Biochemist: An arginine on one of the target's helices meets both a tyrosine and a glutamate of our starting design, an 82-residue minibinder. The target is a ParB/Spo0J HTH domain-containing protein from Klebsiella.

Target sequence: MAKYMVSENEIRRPDTPLGRAKKMSDALDRGHDEDDLAVLFGCSVQTVRATLSLLDATLAVREAVESGTVTVTQARQLASLKPEEQREKVAEIEAATAGTTGHEKARRQRQVLGDKKPRIKTRKEITKALEAASGEYADALRWVLGEAV

Starting binder: SEAALAELLPIKRRLSRFIRAVNDIIAALVKLAKAAGGPLGAALLAEVYKFEEGHVAGSYKVKNHLDNIEREIRREIRREQQ

This is the structural model for those sequences.
């Protein structure tokens, strides 16, 4: 069959992340490996693994990716949770981002997920953690604060 | 070896198809449960989510192990070709 443009019933429209994951899975079924997929799809092996992980996601997470409620990267974070927790977190994101788009939506997604780059804890935060800490953990916190250990 | 890979790939393909089929059934059952509503819908939904948890804990984990085994066999084949 000759390849045709512009039909929404055809795979020529831009793939959703889940659509791409299915194509990658079909290629694995034909005998390719993840390194081959990286070449075929023009991405890193890590991106191949992340995309394929969507096939292992629960219904709630897959629907969230399809609707744009979360990104593929955020879906990977959610996939580490138990299925019930994934559903709860997706619902929380949907509520927080309702009626928003663009930058504001992204900001609220990150706020719910705590998906900001890990930051160095402030002295106040470390001091509070030390109040509940013991043993080697407490010694490490004291070392960070510049206290004698 | 190549012989081990030839045995593994059909099994992996069957498991991958099984996983997708179960995922499709889960999606359909959740949709049905939500449409039904009421106590029967809620009961079905709870059981379907419990089934999903077992599917993730079982079927997906086996597939992940098969993926790792395939990766090791392919690495072995490449070493044998050197």
């Amino acid at each position: 069959m000759a390849k045709y443009m512009v039909s929404e019933n055809e795979i020529r429209r831009p793939d959703t992340p889940l659509g791409r994951a299915k194509k990658m899975s079909d290629a694995l079924d034909r005998g390719h490996d993840e390194d081959d997929l990286a070449v075929l799809f023009g991405c890193s092996v890590q991106t191949v693994r992340a995309t394929l992980s969507l096939l292992d996601a629960t219904l709630a997470v897959r629907e969230a990716v399809e609707s744009g409620t979360v990104t593929v990267t955020q879906a990977r974070q959610l996939a580490s949770l138990k299925p019930e927790e994934q559903r709860e977190k997706v619902a929380e994101i949907e509520a927080a981002t309702a009626g928003t788009t663009g930058h504001e939506k992204a900001r609220r997604q990150r706020q719910v997920l705590g998906d900001k780059k890990p930051r160095i804890k402030t002295r106040k935060e470390i001091t509070k953690a030390l109040e509940a800490a013991s043993g080697e953990y407490a010694d490490a916190l004291r070392w960070v604060l510049g206290e004698a250990v | 070896s190549e012989a081990a890979l030839a045995e593994l790939l059909p099994i992996k393909r069957r498991l991958s198809r099984f996983i997708r089929a179960v995922n499709d059934i889960i999606a359909a059952l959740v949709k049905l449960a939500k449409a039904a509503g009421g106590p029967l819908g809620a009961a079905l939904l709870a059981e379907v989510y419990k089934f999903e948890e077992g599917h993730v804990a079982g079927s997906y984990k086996v597939k992940n192990h098969l993926d790792n085994i395939e990766r090791e066999i392919r690495r072995e084949i490449r070493r044998e070709q050197q």

Structural biologist: All structures and binding outcomes here are computer predictions, not measurements. Each round compares a substitution with the parent, meaning the best design so far.

Biochemist: What does Y49->F do, on the binder's second helix?

Structural biologist: It is predicted to be strongly deleterious. Y49 rests against the target's R87, whereas the phenylalanine variant cannot be placed reliably on the target. Only the hydroxyl is removed, which suggests that the polar tip matters, though no specific hydrogen bond accounts for it.

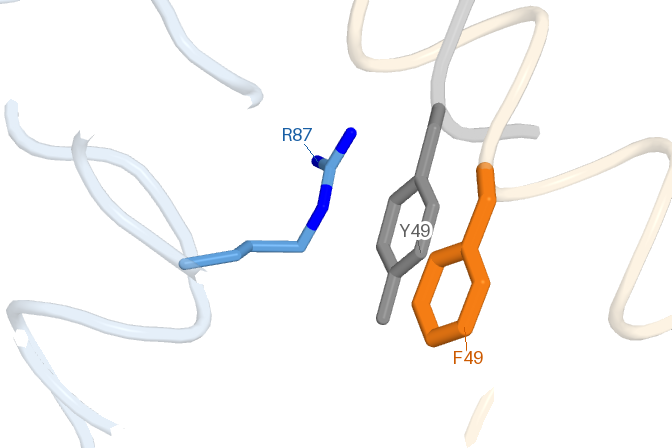
Y49->F near target R87, with the old side chain in gray, the new one in orange and target residues in blue. These views use one predicted model apiece and draw its polar contacts as dashes; the text goes by what most predictions agree on, which may be fewer bonds.

Biochemist: And E52->W, a turn further along?

Structural biologist: The modelled interaction gets much weaker. E52 touches target T58, hydrogen-bonds to the backbone of L59 and forms a salt bridge with R87. With tryptophan, no dependable binding arrangement emerges. A bulky, uncharged ring presumably cannot take over the carboxylate's polar roles.

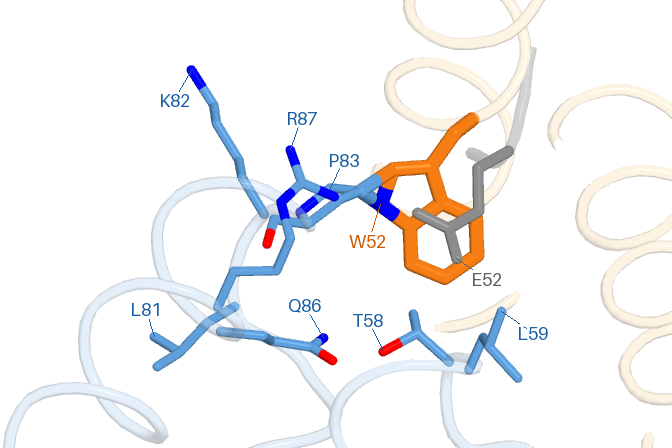
E52->W among target residues including T58, L59, P83 and R87.

Biochemist: What about R13->A, on the first helix?

Structural biologist: That is a predicted loss. R13 lies against target D29, and with alanine the binder's position becomes uncertain. A methyl group is probably too short to maintain that contact.

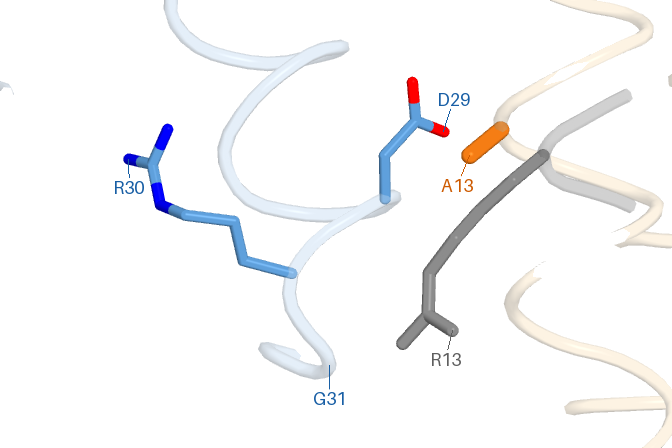
R13->A beside target D29, R30 and G31.

Biochemist: How does V30->A fare, on the same helix?

Structural biologist: It is expected to enhance affinity, and this design becomes the parent. Valine sits against target L59, which alanine only grazes. Meanwhile, binder I26 reaches L59, binder K34 forms a salt bridge with target E63, and binder K63 meets target D56. The smaller side chain may let both helices settle more snugly.

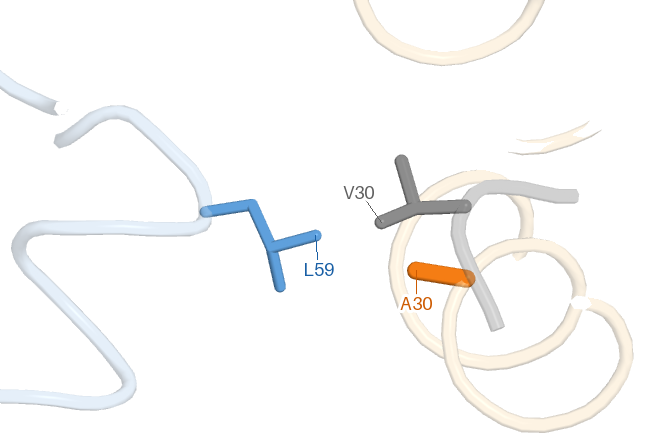
V30->A next to target L59.

Biochemist: What happens with S16->R?

Structural biologist: The design is more likely to bind, by the model. Serine has no consistent partner from this first-helix position, but arginine lies against target L28 and forms a salt bridge with D29. Its long aliphatic stem and positive tip seem well matched to a leucine beside an acid. R16 is carried forward with A30.

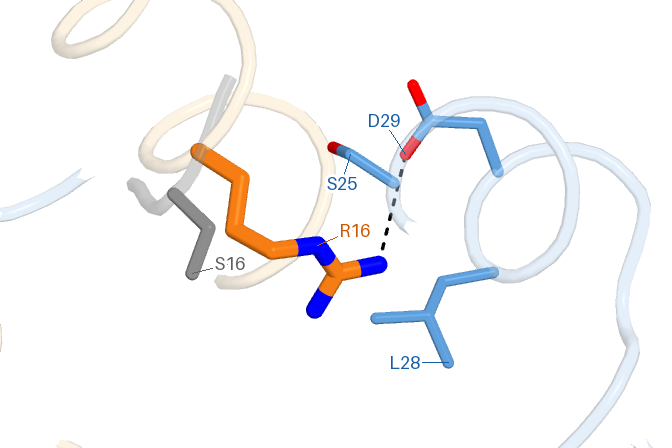
S16->R with target S25, L28 and D29.

Biochemist: Back on the second helix, what does Y49->D give?

Structural biologist: A predicted loss. Aspartate keeps the contact with target R87 and adds a salt bridge to it. Apparently that charge pair does not make up for the broad surface of the tyrosine ring.

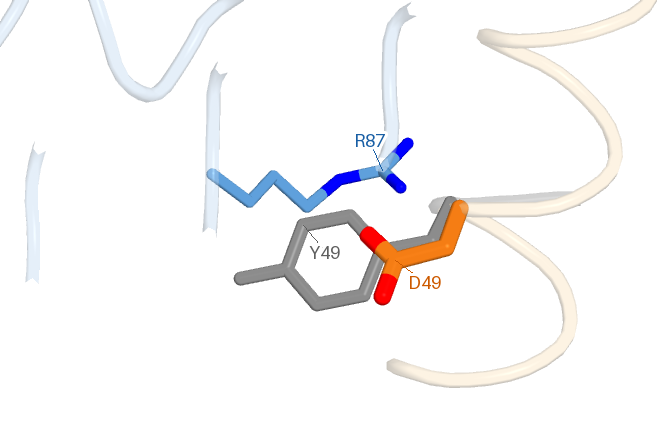
Y49->D beside target R87.

Biochemist: And R20->W, in the first helix?

Structural biologist: It is expected to reduce affinity. R20 touches target K22 and pairs with the charge of D26. Tryptophan instead contacts target S25, L28 and L55 and hydrogen-bonds to D56, and the binder shifts. Binder D24 gains a salt bridge with target R62, but binder N23 loses its packing there, and binder Y60 parts from target D56 and A57. The new contacts seem not to repay those given up.

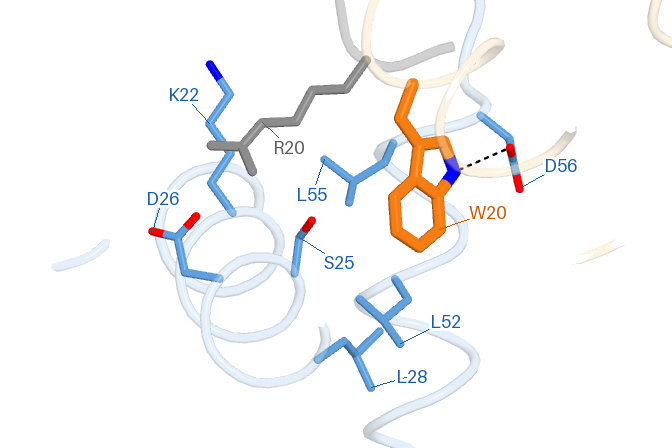
R20->W amid target residues including K22, S25, D26, L28, L55 and D56.

Biochemist: What comes of E53->D?

Structural biologist: It is predicted to be beneficial, so D53 joins the parent. Either acid at this second-helix position touches target P83, forms a salt bridge with R87 and sits near the like-charged E84. Elsewhere, a salt bridge between binder D24 and target K22 disappears. These contacts do not explain the gain.

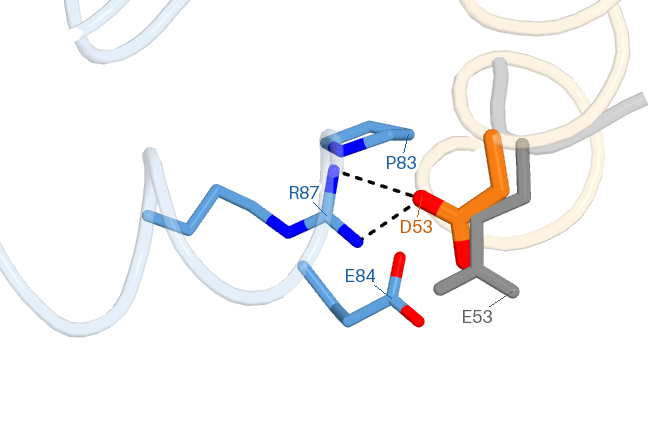
E53->D with target P83, E84 and R87.

Biochemist: How does Y49->E compare with that parent?

Structural biologist: The modelled interaction gets weaker. Glutamate still lies against target R87 and adds a hydrogen bond to it involving the backbone, while binder R20 gains one to the backbone of target K22. As with aspartate, extra polar bonding appears to be a poor exchange for tyrosine.

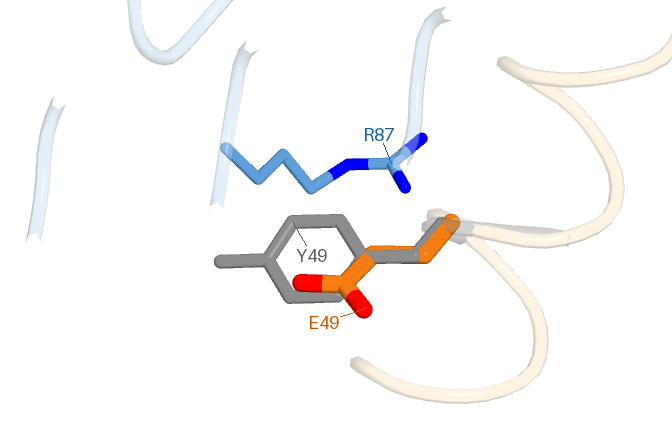
Y49->E near target R87.

Biochemist: What is the effect of A27->M, on the first helix?

Structural biologist: A large predicted loss. Alanine just brushes target L59, and methionine makes fuller contact. Binder Y60 also meets target A57, and binder R71 pairs with target E34 while approaching the positive R49. Added bulk beside L59 may disturb how the binder sits, though the contacts alone do not establish the cause.

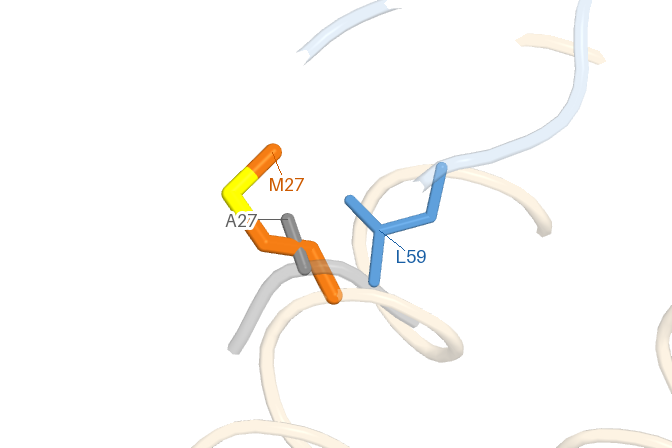
A27->M beside target L59.

Biochemist: And the round with E52->F?

Structural biologist: That variant is far less likely to bind, by the model. Glutamate's contacts with target T58, L59 and R87 vanish, and phenylalanine finds no lasting partner. The binder moves, with its R13 leaving target D29 and its R16 trading target L28 for L52 and D56. This suggests that E52 helps hold the whole interface in register.

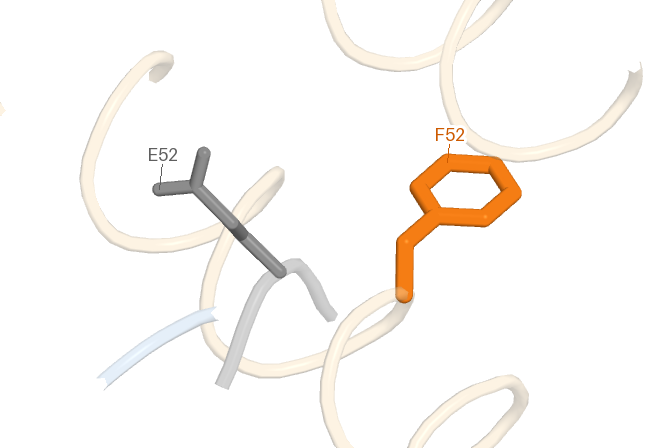
E52->F, with the old binder superimposed on the new pose.

Biochemist: What does Y49->D do now that the parent carries D53?

Structural biologist: It is again predicted to be deleterious. Aspartate touches target R87, as tyrosine does, and adds the same salt bridge as before. Shortening the neighboring binder acid leaves the preference for tyrosine intact.

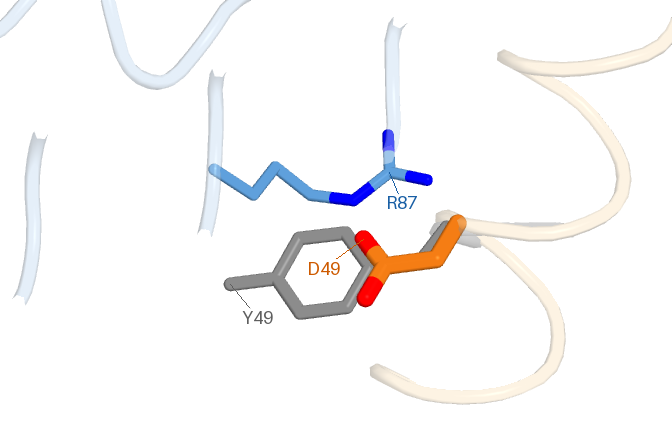
Y49->D alongside target R87.

Biochemist: What about reversing a charge with E52->K?

Structural biologist: That is expected to reduce affinity sharply. In place of glutamate's hold on target T58, L59 and R87, there is no trustworthy placement of the binder. Lysine cannot accept a backbone hydrogen bond and would bring positive charge toward R87. Taken with tryptophan and phenylalanine, it points to a need for the carboxylate.

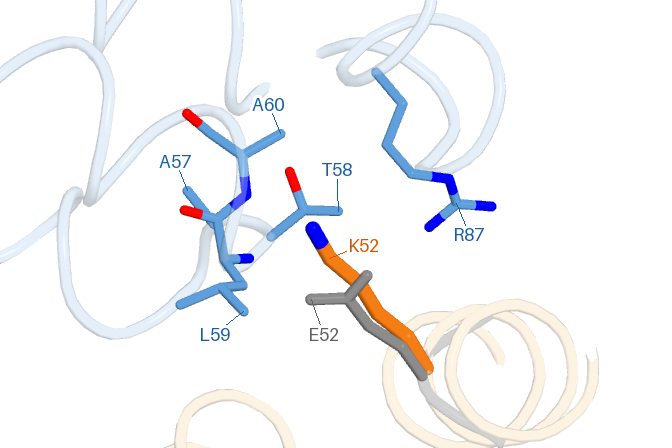
E52->K, with the variant overlaid on the earlier design's pose, near target A57, T58, L59, A60 and R87.

Biochemist: How does Y60->K turn out, further along the second helix?

Structural biologist: The modelled interaction gets stronger, and K60 is kept. In this parent the tyrosine has no stable contact, whereas lysine hydrogen-bonds to the backbone of target A79. A flexible chain ending in an amine can plausibly reach a carbonyl that the rigid ring misses.

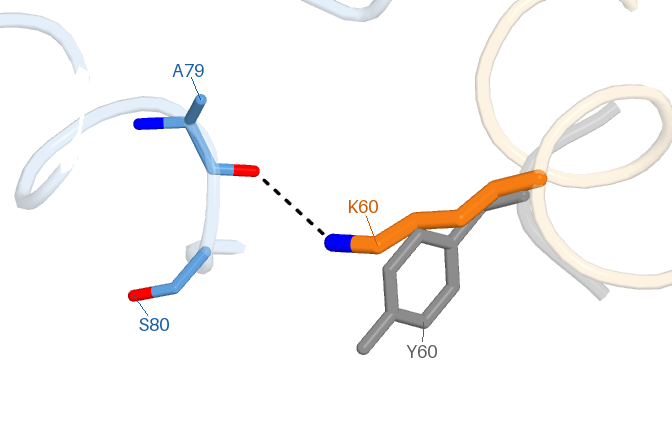
Y60->K with target A79 and S80.

Biochemist: What does A30->M change?

Structural biologist: It is predicted to be neutral, so the parent keeps alanine. Methionine turns a glancing touch on target L59 into fuller packing, with no evident benefit. Size alone therefore cannot explain the preference for alanine over valine. Perhaps flexible methionine can adapt where valine, branched close to the backbone, cannot.

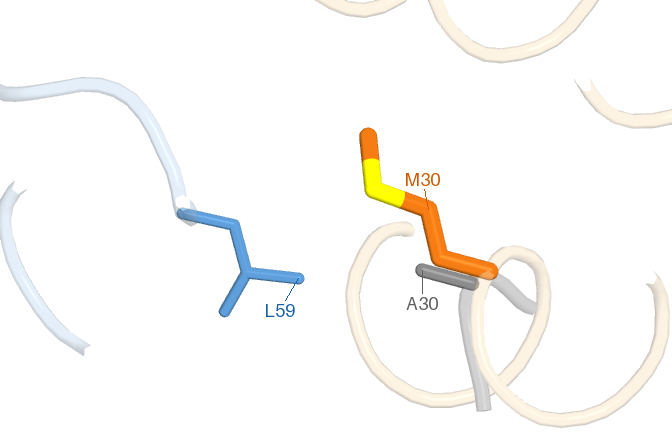
A30->M next to target L59.

Biochemist: And R13->H?

Structural biologist: Predicted binding is about the same, and R13 stays. Histidine preserves the contact with target D29, although binder R16 loses its hydrogen bond to the backbone of target L28 and binder R20 leaves target S25. Given the alanine result, reaching D29 may matter more here than carrying a full positive charge.

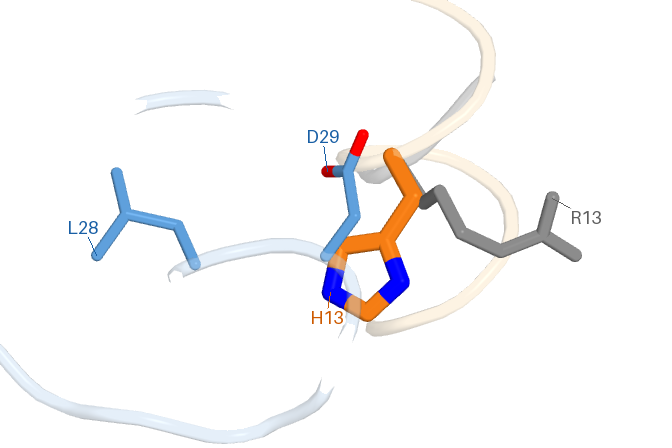
R13->H beside target L28 and D29.

Biochemist: What happens with V56->H, on the binder's second helix?

Structural biologist: The modelled interaction becomes far weaker. Valine nestles against target T58 and P83, and histidine retains only P83. Binder R20 also loses contact with target S25 and L55, while binder N23 gains a backbone hydrogen bond with target R62. The larger, polar ring probably fits poorly in a space suited to a compact hydrophobic group.

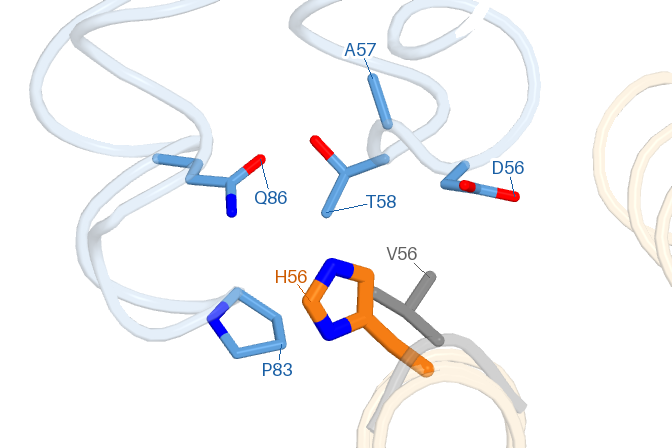
V56->H among target D56, A57, T58, P83 and Q86.

Biochemist: Which design comes out best overall?

Structural biologist: The one combining V30->A, S16->R, E53->D and Y60->K. It is far more likely to bind than the starting design, by the model, and its interface is predicted with confidence.

Its sequence is: SEAALAELLPIKRRLRRFIRAVNDIIAALAKLAKAAGGPLGAALLAEVYKFEDGHVAGSKKVKNHLDNIEREIRREIRREQQ

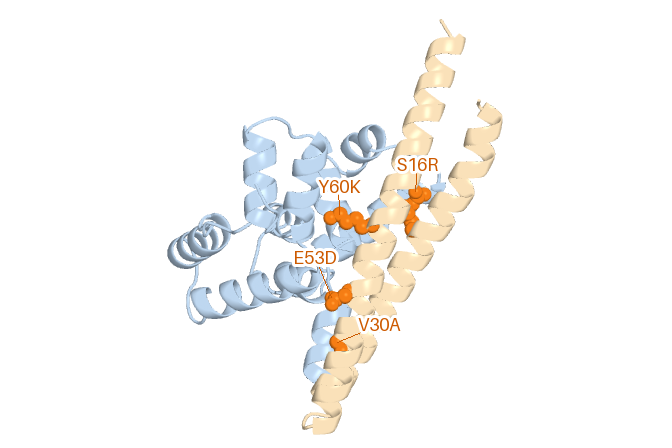
The whole final complex, with the target in pale blue, the binder in pale orange and side chains that differ from the start as orange spheres.

Biochemist: So what does this target want from a binder?

Structural biologist: On the binder's second helix, the predictions favor a cluster around target R87: tyrosine at 49, aspartate at 53, and glutamate at 52, which also engages target T58 and the L59 backbone. They favor a compact valine at 56 against target T58 and P83, and lysine at 60 to reach the A79 backbone. Binder K63 adds a salt bridge with target D56, though no substitution tests it.

On the first helix, they favor arginines at 16 and 20, whose stems pack against the target while their tips pair with its D29 and D26, respectively. Position 13 accepts arginine or histidine against target D29. Binder N23 bonds to the backbone of target L55 and binder I26 covers target L59, both also untested. Beside L59, alanine suits binder position 27, and either alanine or methionine suits 30.

The predictions argue most strongly against an aromatic or positive residue at binder position 52, phenylalanine at 49, methionine at 27 and histidine at 56. They also disfavor alanine at 13, as well as acids at 49 and tryptophan at 20, even though those acids and that tryptophan make new contacts.